# Minibinder variants against the molybdopterin synthase sulfur carrier subunit

The starting design is a 92-residue minibinder that rests its second and fourth helices against the molybdopterin synthase sulfur carrier subunit from Bacillales.

Target sequence: MESKIKVLCFADLGEKLGRSLEIPAETDLTAAELRQRVIKLYPQFQSDLQSCLIAVNQEYATGETMVNTGDEIAFIPPVSGG

Starting design: QYLSLVAGANSDNPEDVRRVLYTLFEAANGFIKHSPKDEFTPEDRDLFEAMKILYRIIENNPRIRRRFRGEADLLLTLIKIFRRRAERAAAQ

Modelled complex:
């Protein structure tokens, strides 16, 4: 019904998108699928979003990491060409 | 080494704080991305301690805190990630 994943954004990305997003999720998602859903909502920031590292519950996540409601998701922006 | 960078920062100068913040962010992102799973090296600890000190510096200066609120949130998130890695390494 109201299954949503809370996503934290920081620094310039947080100012542009909001420091906390709620993304609808009624089925299991991978981190890669979550990123694509956020891009779909904010296509003008696709490049920024593609460049973020994703952390799930304070651990670095690969694109295959599963994400559930209740998890703490952070989009960690790149801070220089790294 | 990162501790020295933070210690040398002029905490009343926002541009100096920004420069140190983003240096630590770049380092932390690299370590998170490429760090050995079972280790917490002296370099990891140096960065971890530096981030904690910088967070206190920012929180103790209201003008700096207001200016860098978003960055302070990111810094705290990175501190938590490093703390979890330190705990895993200690459990080896």
């Amino acid at each position: 019904m109201e299954s949503k994943i809370k996503v934290l954004c920081f620094a310039d990305l947080g100012e542009k998108l909001g420091r906390s997003l709620e993304i609808p999720a009624e089925t299991d998602l991978t981190a890669a699928e979550l990123r694509q859903r956020v891009i779909k909502l904010y296509p003008q920031f696709q490049s920024d979003l593609q460049s973020c590292l994703i952390a799930v519950n304070q651990e670095y996540a690969t694109g295959e990491t599963m994400v559930n409601t209740g998890d703490e998701i952070a989009f960690i922006p790149p801070v220089s060409g790294g | 080494q990162y501790l020295s960078l933070v210690a040398g920062a002029n905490s009343d100068n926002p541009e100096d704080v920004r420069r140190v913040l983003y240096t630590l962010f770049e380092a932390a992102n690299g370590f998170i991305k490429h760090s050995p799973k079972d280790e917490f090296t002296p370099e990891d600890r140096d960065l971890f301690e530096a981030m904690k000190i910088l967070y206190r510096i920012i929180e103790n200066n209201p003008r700096i805190r207001r200016r860098f609120r978003g960055e302070a949130d990111l810094l705290l998130t990175l501190i938590k990630i490093f703390r979890r890695r330190a705990e895993r390494a200690a459990a080896q």

Helix 2 lies along the target's Leu53, Tyr60 and C-terminal tail, around Pro77 and Val79. Helix 4 covers the target's Phe10, Ile76 and Gln58, with salt bridges to Arg19 at one end and Glu59 at the other.

All structures and binding effects here are model predictions, not experimental results. Each round makes one change to the baseline, the best design so far, and is judged against it.

## The Phe10 patch and the target's tail

Round 1 tries D73S on helix 4, and predicted binding is reduced. The binder's Asp73 touches target Phe10 and forms a salt bridge with target Arg19. Serine is shorter and uncharged, so loss of that pairing is a likely cause, although the model cannot place the variant reliably.

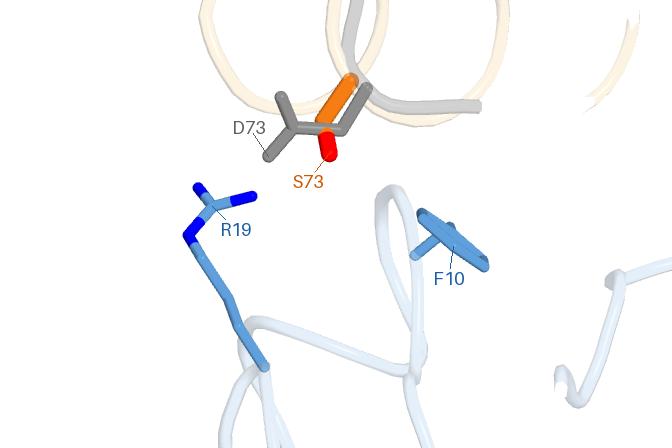
D73S beside target Phe10 and Arg19, with the old side chain gray, the new one orange and target residues blue. These views use one predicted model apiece and draw its polar contacts as dashes; the text follows the consensus of the predictions, so the two can differ.

In round 2, D73I gives a far poorer predicted binder, again without a dependable pose. Isoleucine could in principle lie against target Phe10, but it offers Arg19 no charge. Together, the two changes suggest that the carboxylate is what matters here.

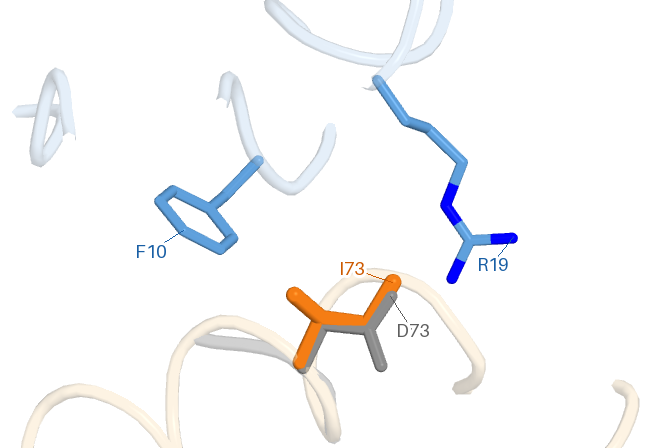
D73I laid onto the baseline's pose, with target Phe10 and Arg19.

Round 3 makes F25D on helix 2, and predicted affinity is much lower. The binder's Phe25 rests on target Val79, whereas the variant's placement is uncertain. A carboxylate beside that valine would probably shed water without gaining a polar partner.

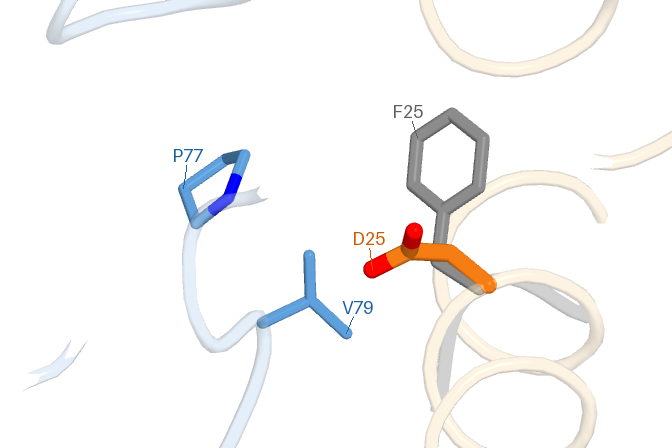
F25D laid onto the baseline's pose, with target Pro77 and Val79.

## The sheet face and Gln58

With T77Y in round 4, predicted binding is improved. On helix 4, Thr77 reaches only target Phe10. Tyrosine keeps that contact, extends to the target's Leu8, Ala55, Gln58, Ala74 and Ile76, and hydrogen bonds to the Gln58 backbone. Covering these largely nonpolar strands appears to outweigh the binder's Arg84 losing its packing against target Glu59. T77Y joins the baseline.

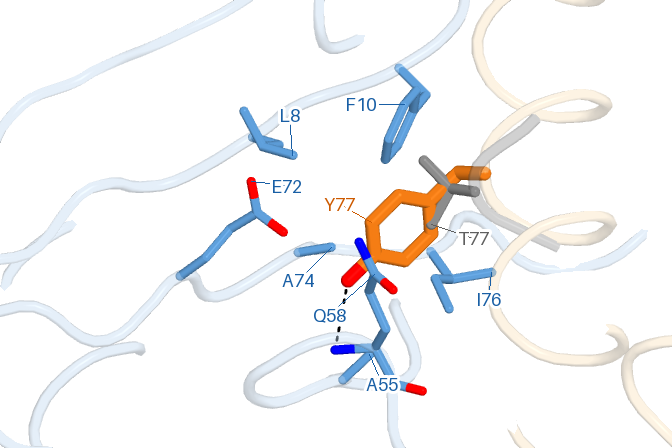
T77Y among target Leu8, Phe10, Ala55, Gln58, Ala74 and Ile76.

I81T, in round 5, leaves the design far less likely to bind, by the model. The binder's Ile81 sits one turn from Tyr77 and leans on target Gln58. The smaller, more polar threonine may leave that spot underfilled, but there is no trustworthy pose to confirm it.

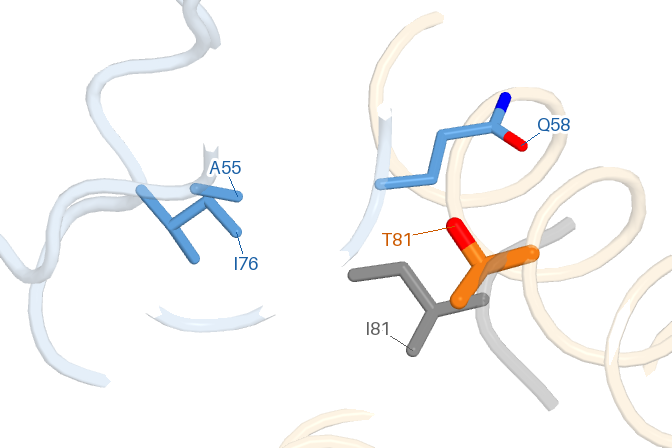
I81T near target Ala55, Gln58 and Ile76.

## Along the tail to Leu53 and Tyr60

Round 6 tests Y22F on helix 2, and predicted binding is essentially unchanged. The baseline's Tyr22 only grazes the target's Val79, Gly81 and Gly82, while phenylalanine settles against Val79. The hydroxyl seems to contribute little, and the baseline keeps tyrosine.

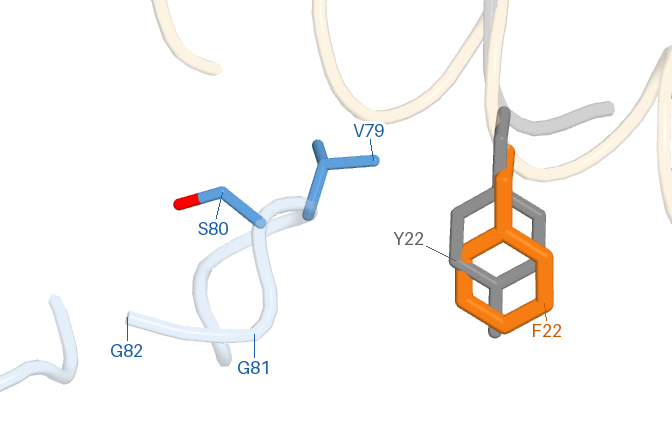
Y22F beside the target's tail, Val79 to Gly82.

Predicted affinity also holds about level with Y22T in round 7. Threonine just brushes target Val79 and leaves the terminal glycines, while the binder's Leu78 gains contact with target Ile76. An aromatic ring appears unnecessary here.

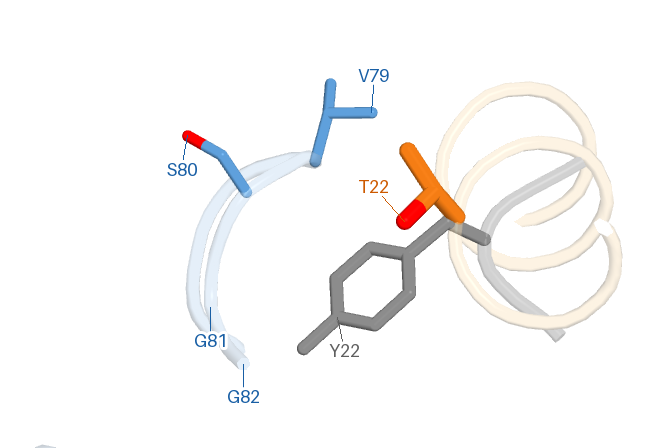
Y22T with target Val79, Ser80, Gly81 and Gly82.

Round 8 brings N29R, further along helix 2, and yields a better predicted binder. Asn29 touches target Leu53 and hydrogen bonds to the backbone of target Pro77. Arginine bonds instead to the target's Ser51 backbone and lies along Leu53, Pro77 and Pro78. Its long stem and hydrogen-donating tip plausibly suit this mix of nonpolar side chains and exposed backbone.

Elsewhere, the binder's Leu78 and Arg84 settle against target Ile76 and Glu59 respectively, while its Tyr77 loses touch with Ile76. The baseline becomes N29R/T77Y.

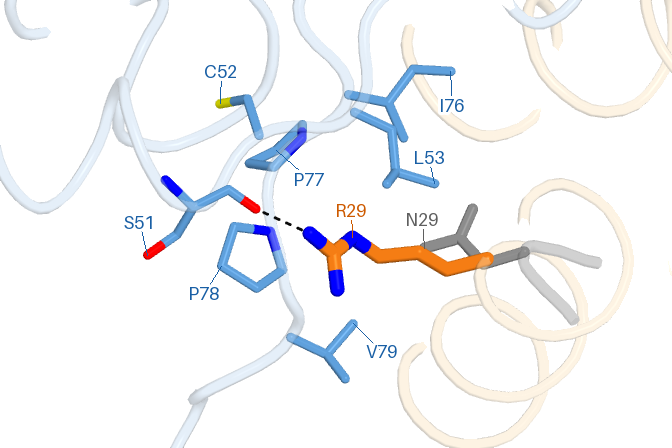
N29R among target Ser51, Leu53, Pro77 and Pro78.

R29M in round 9 lowers predicted affinity. Methionine meets the target's Leu53 and Ile76 but gives up the Ser51 hydrogen bond and both prolines. Helix 4 contacts shift, and the binder's Lys37 gains a salt bridge to target Glu59. A long nonpolar chain alone apparently cannot replace arginine.

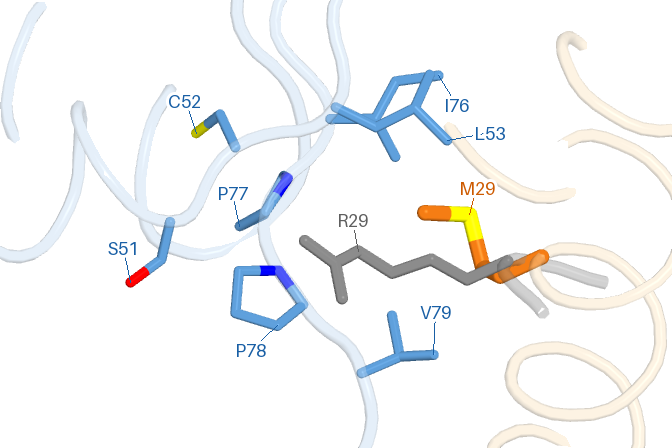
R29M near target Ser51, Leu53, Ile76 and Pro78.

Round 10 tries R29Q, and predicted binding is reduced. Glutamine touches the target's Leu53 and Ile76 and bonds to the Pro77 backbone, as asparagine does. Neither amide bonds to target Ser51 or lies along the prolines, which suggests that arginine's reach matters as well as its polarity.

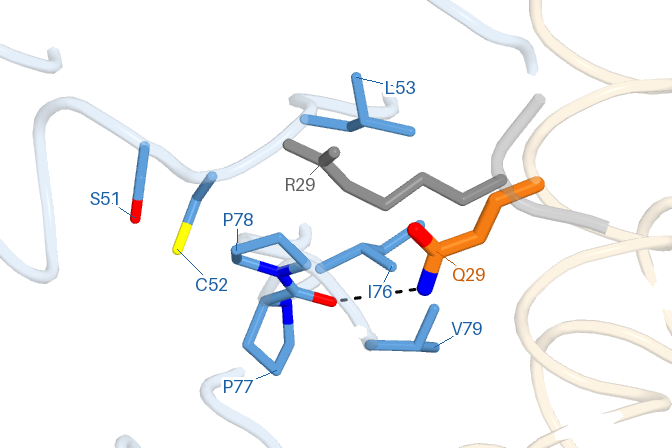
R29Q with target Ser51, Leu53, Ile76 and Pro77.

In round 11, I32W makes a poorer predicted binder. On helix 2, Ile32 contacts target Tyr60, and tryptophan adds the target's Leu53, Ile54, Ala55 and Ile76. The binder's Leu74 does lose target Pro77, but the contacts do not clearly explain the result. Touching more of the target is no guarantee of a better fit.

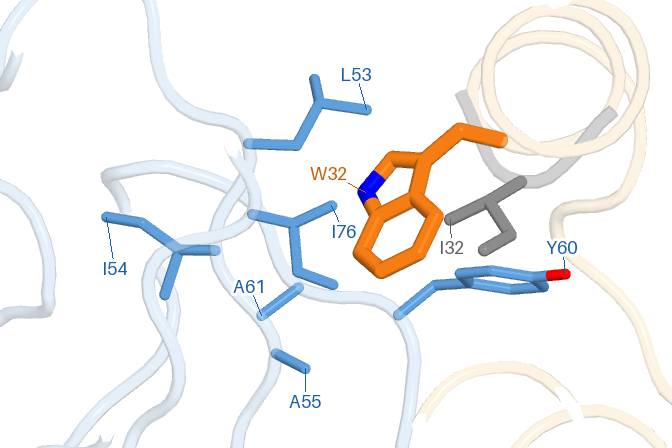
I32W among target Leu53, Ile54, Ala55, Tyr60 and Ile76.

By the model, K33W in round 12 is less likely to bind. The binder's Lys33 lies against target Leu53, and tryptophan reaches Tyr60 too. A salt bridge to target Glu59 passes from the binder's Arg84 to Arg85. Added bulk or lost positive charge may be responsible, though the contacts leave this open.

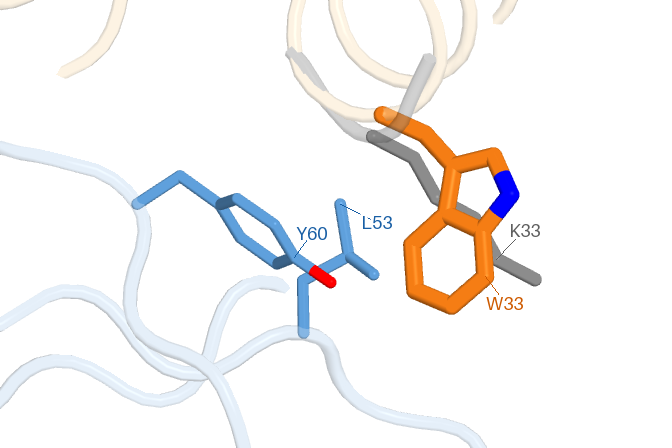
K33W beside target Leu53 and Tyr60.

## The central strands and their flanking loops

Round 13 makes Y77R, and predicted binding is sharply reduced. Arginine keeps the target's Phe10 and Ala74 and forms a salt bridge with Glu72, but loses Leu8, Ala55 and Gln58, including the backbone hydrogen bond. The new ion pair seems a poor exchange for a ring covering nonpolar surface.

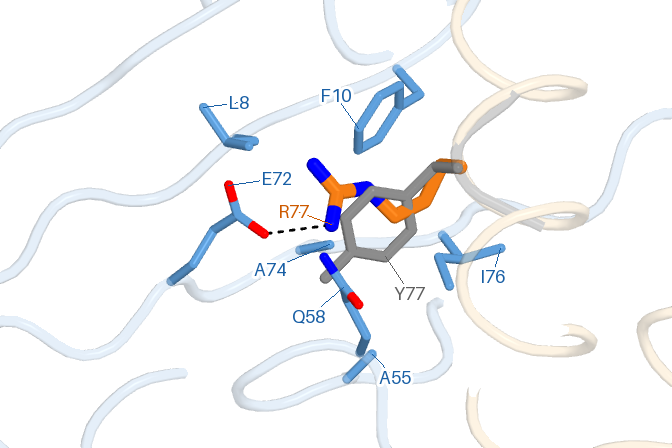
Y77R with target Phe10, Gln58, Glu72 and Ala74.

Predicted affinity is higher with F25L in round 14. Leucine rests on target Val79 just as phenylalanine does, and the differences lie elsewhere. The binder's Arg29, Ile32 and Lys37 gain contacts with target Ile76, Leu53 and Glu59 respectively, while its Arg84 lets go of Glu59. A smaller side chain that remains hydrophobic may let helix 2 seat more closely. The baseline is now F25L/N29R/T77Y.

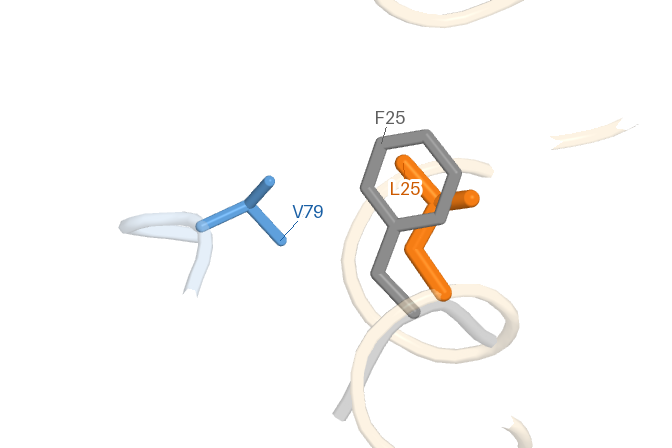
F25L beside target Val79.

Y77W, in round 15, produces a much poorer predicted binder. Tryptophan covers the same target residues as tyrosine, but hydrogen bonds to Glu72 instead of the Gln58 backbone. The binder's Ile32, Leu78 and Lys80 lose their respective contacts with target Leu53, Ile76 and Gln58. The larger ring may disturb the surrounding fit, despite new polar contacts from the binder's Arg84.

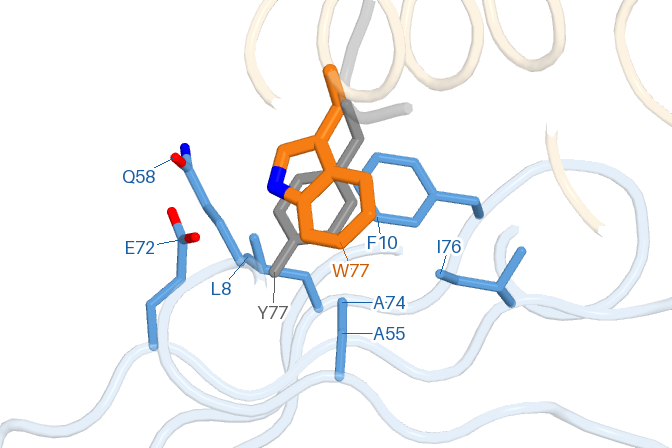
Y77W among target Phe10, Ala55, Gln58, Glu72 and Ile76.

Round 16 tests R84L on helix 4, with little effect on predicted binding. Both side chains lean on target Gln58. In this baseline Arg84 has no salt bridge to target Glu59, which may be why its charge is dispensable. The change is not kept.

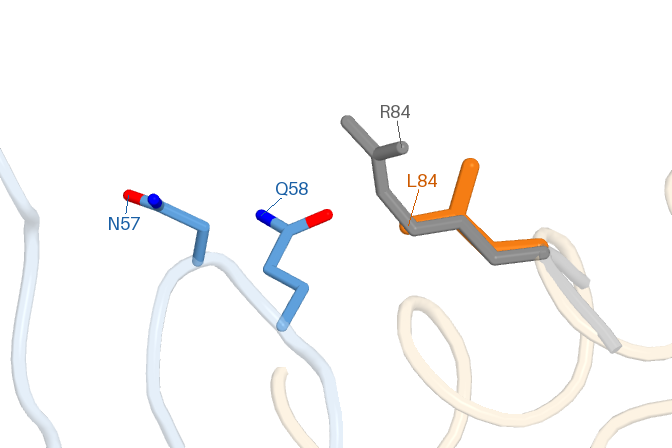
R84L near target Asn57 and Gln58.

With I32V in round 17, the design is about as likely to bind, by the model. Valine holds on to target Tyr60 but no longer reaches Leu53. A compact branched side chain seems sufficient here, and isoleucine stays in the baseline.

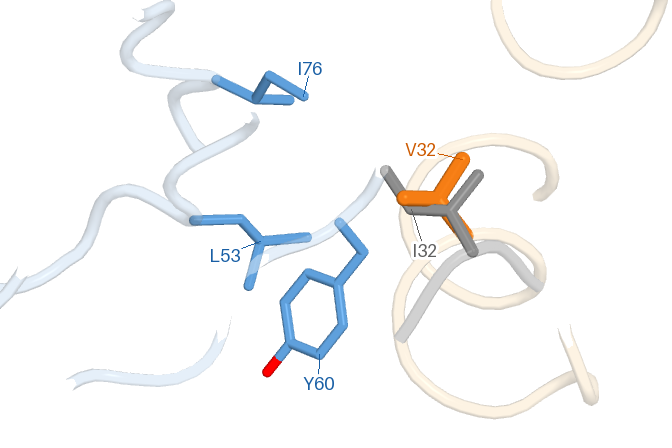
I32V with target Leu53, Tyr60 and Ile76.

Round 18 tries Y77I, and predicted affinity is lower. Isoleucine touches only target Phe10, like the starting threonine, and gives up Ala55, Gln58, Ala74 and Ile76. Hydrophobicity alone does not appear to replace tyrosine's reach and backbone hydrogen bond.

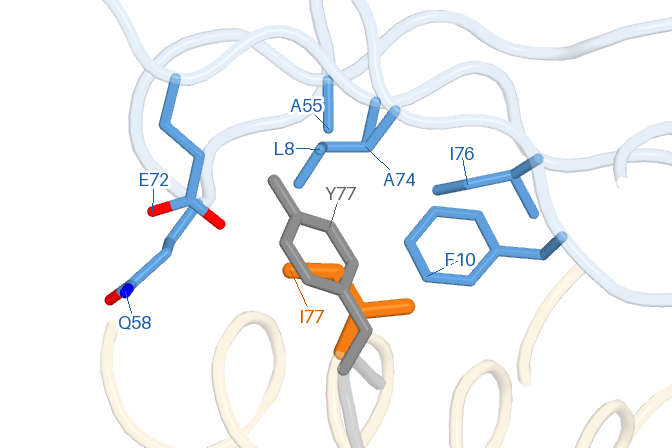
Y77I among target Phe10, Ala55, Gln58, Ala74 and Ile76.

Y22E in round 19 leaves predicted binding about the same and is not carried forward. In this baseline, Tyr22 lies along the target's Val79, Ser80 and Gly81, whereas glutamate keeps only Val79. Tolerance of a charge fits a peripheral position beside a probably flexible tail.

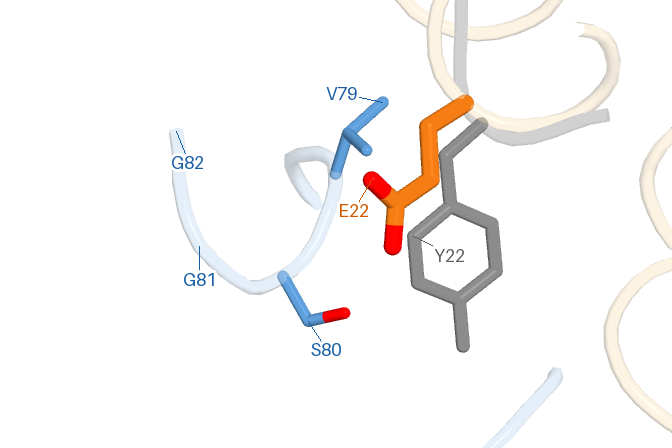
Y22E beside target Val79, Ser80, Gly81 and Gly82.

## The interface as a whole

The best design of the series is F25L/N29R/T77Y, a far better predicted binder than the start, with a confidently modelled interface.

Final design: QYLSLVAGANSDNPEDVRRVLYTLLEAARGFIKHSPKDEFTPEDRDLFEAMKILYRIIENNPRIRRRFRGEADLLLYLIKIFRRRAERAAAQ

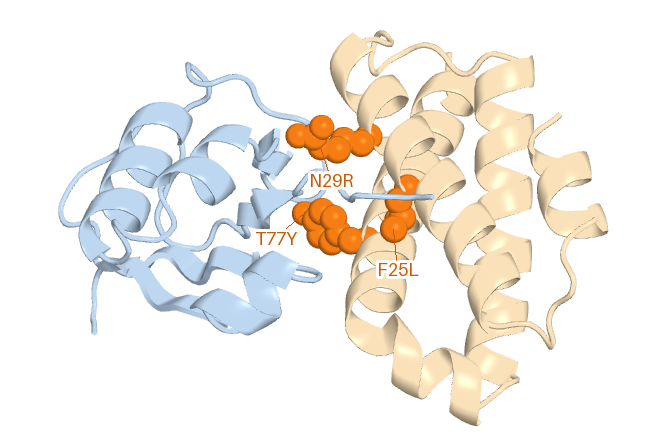
The whole final complex, with the target pale blue, the binder pale orange and the F25L/N29R/T77Y side chains as orange spheres.

On helix 4, the predictions favor tyrosine at position 77, where it covers the target's Phe10, Ala55, Ala74 and Ile76 and bonds to the Gln58 backbone. Shorter, bulkier and charged alternatives all fare worse. They also favor keeping aspartate at 73, opposite target Arg19, and isoleucine at 81, against target Gln58. The binder's Leu74 and Leu78 add nonpolar contact, and its Arg85 and Arg88 pair with target Glu59, though no round tests these positions.

On helix 2, the predictions favor a medium-sized hydrophobic residue at 25, against target Val79, and arginine at 29, which in the final design bonds to the backbones of target Ser51 and Ile76. A compact branched residue suits position 32, and lysine is preferred to tryptophan at 33.

Binder positions 22 and 84 tolerate the changes tried and look like the safest places to vary. The predictions argue against an acid at 25, against removing the acid at 73, against a small polar residue at 81, and against tryptophan at 32, 33 or 77, even where it touches more of the target.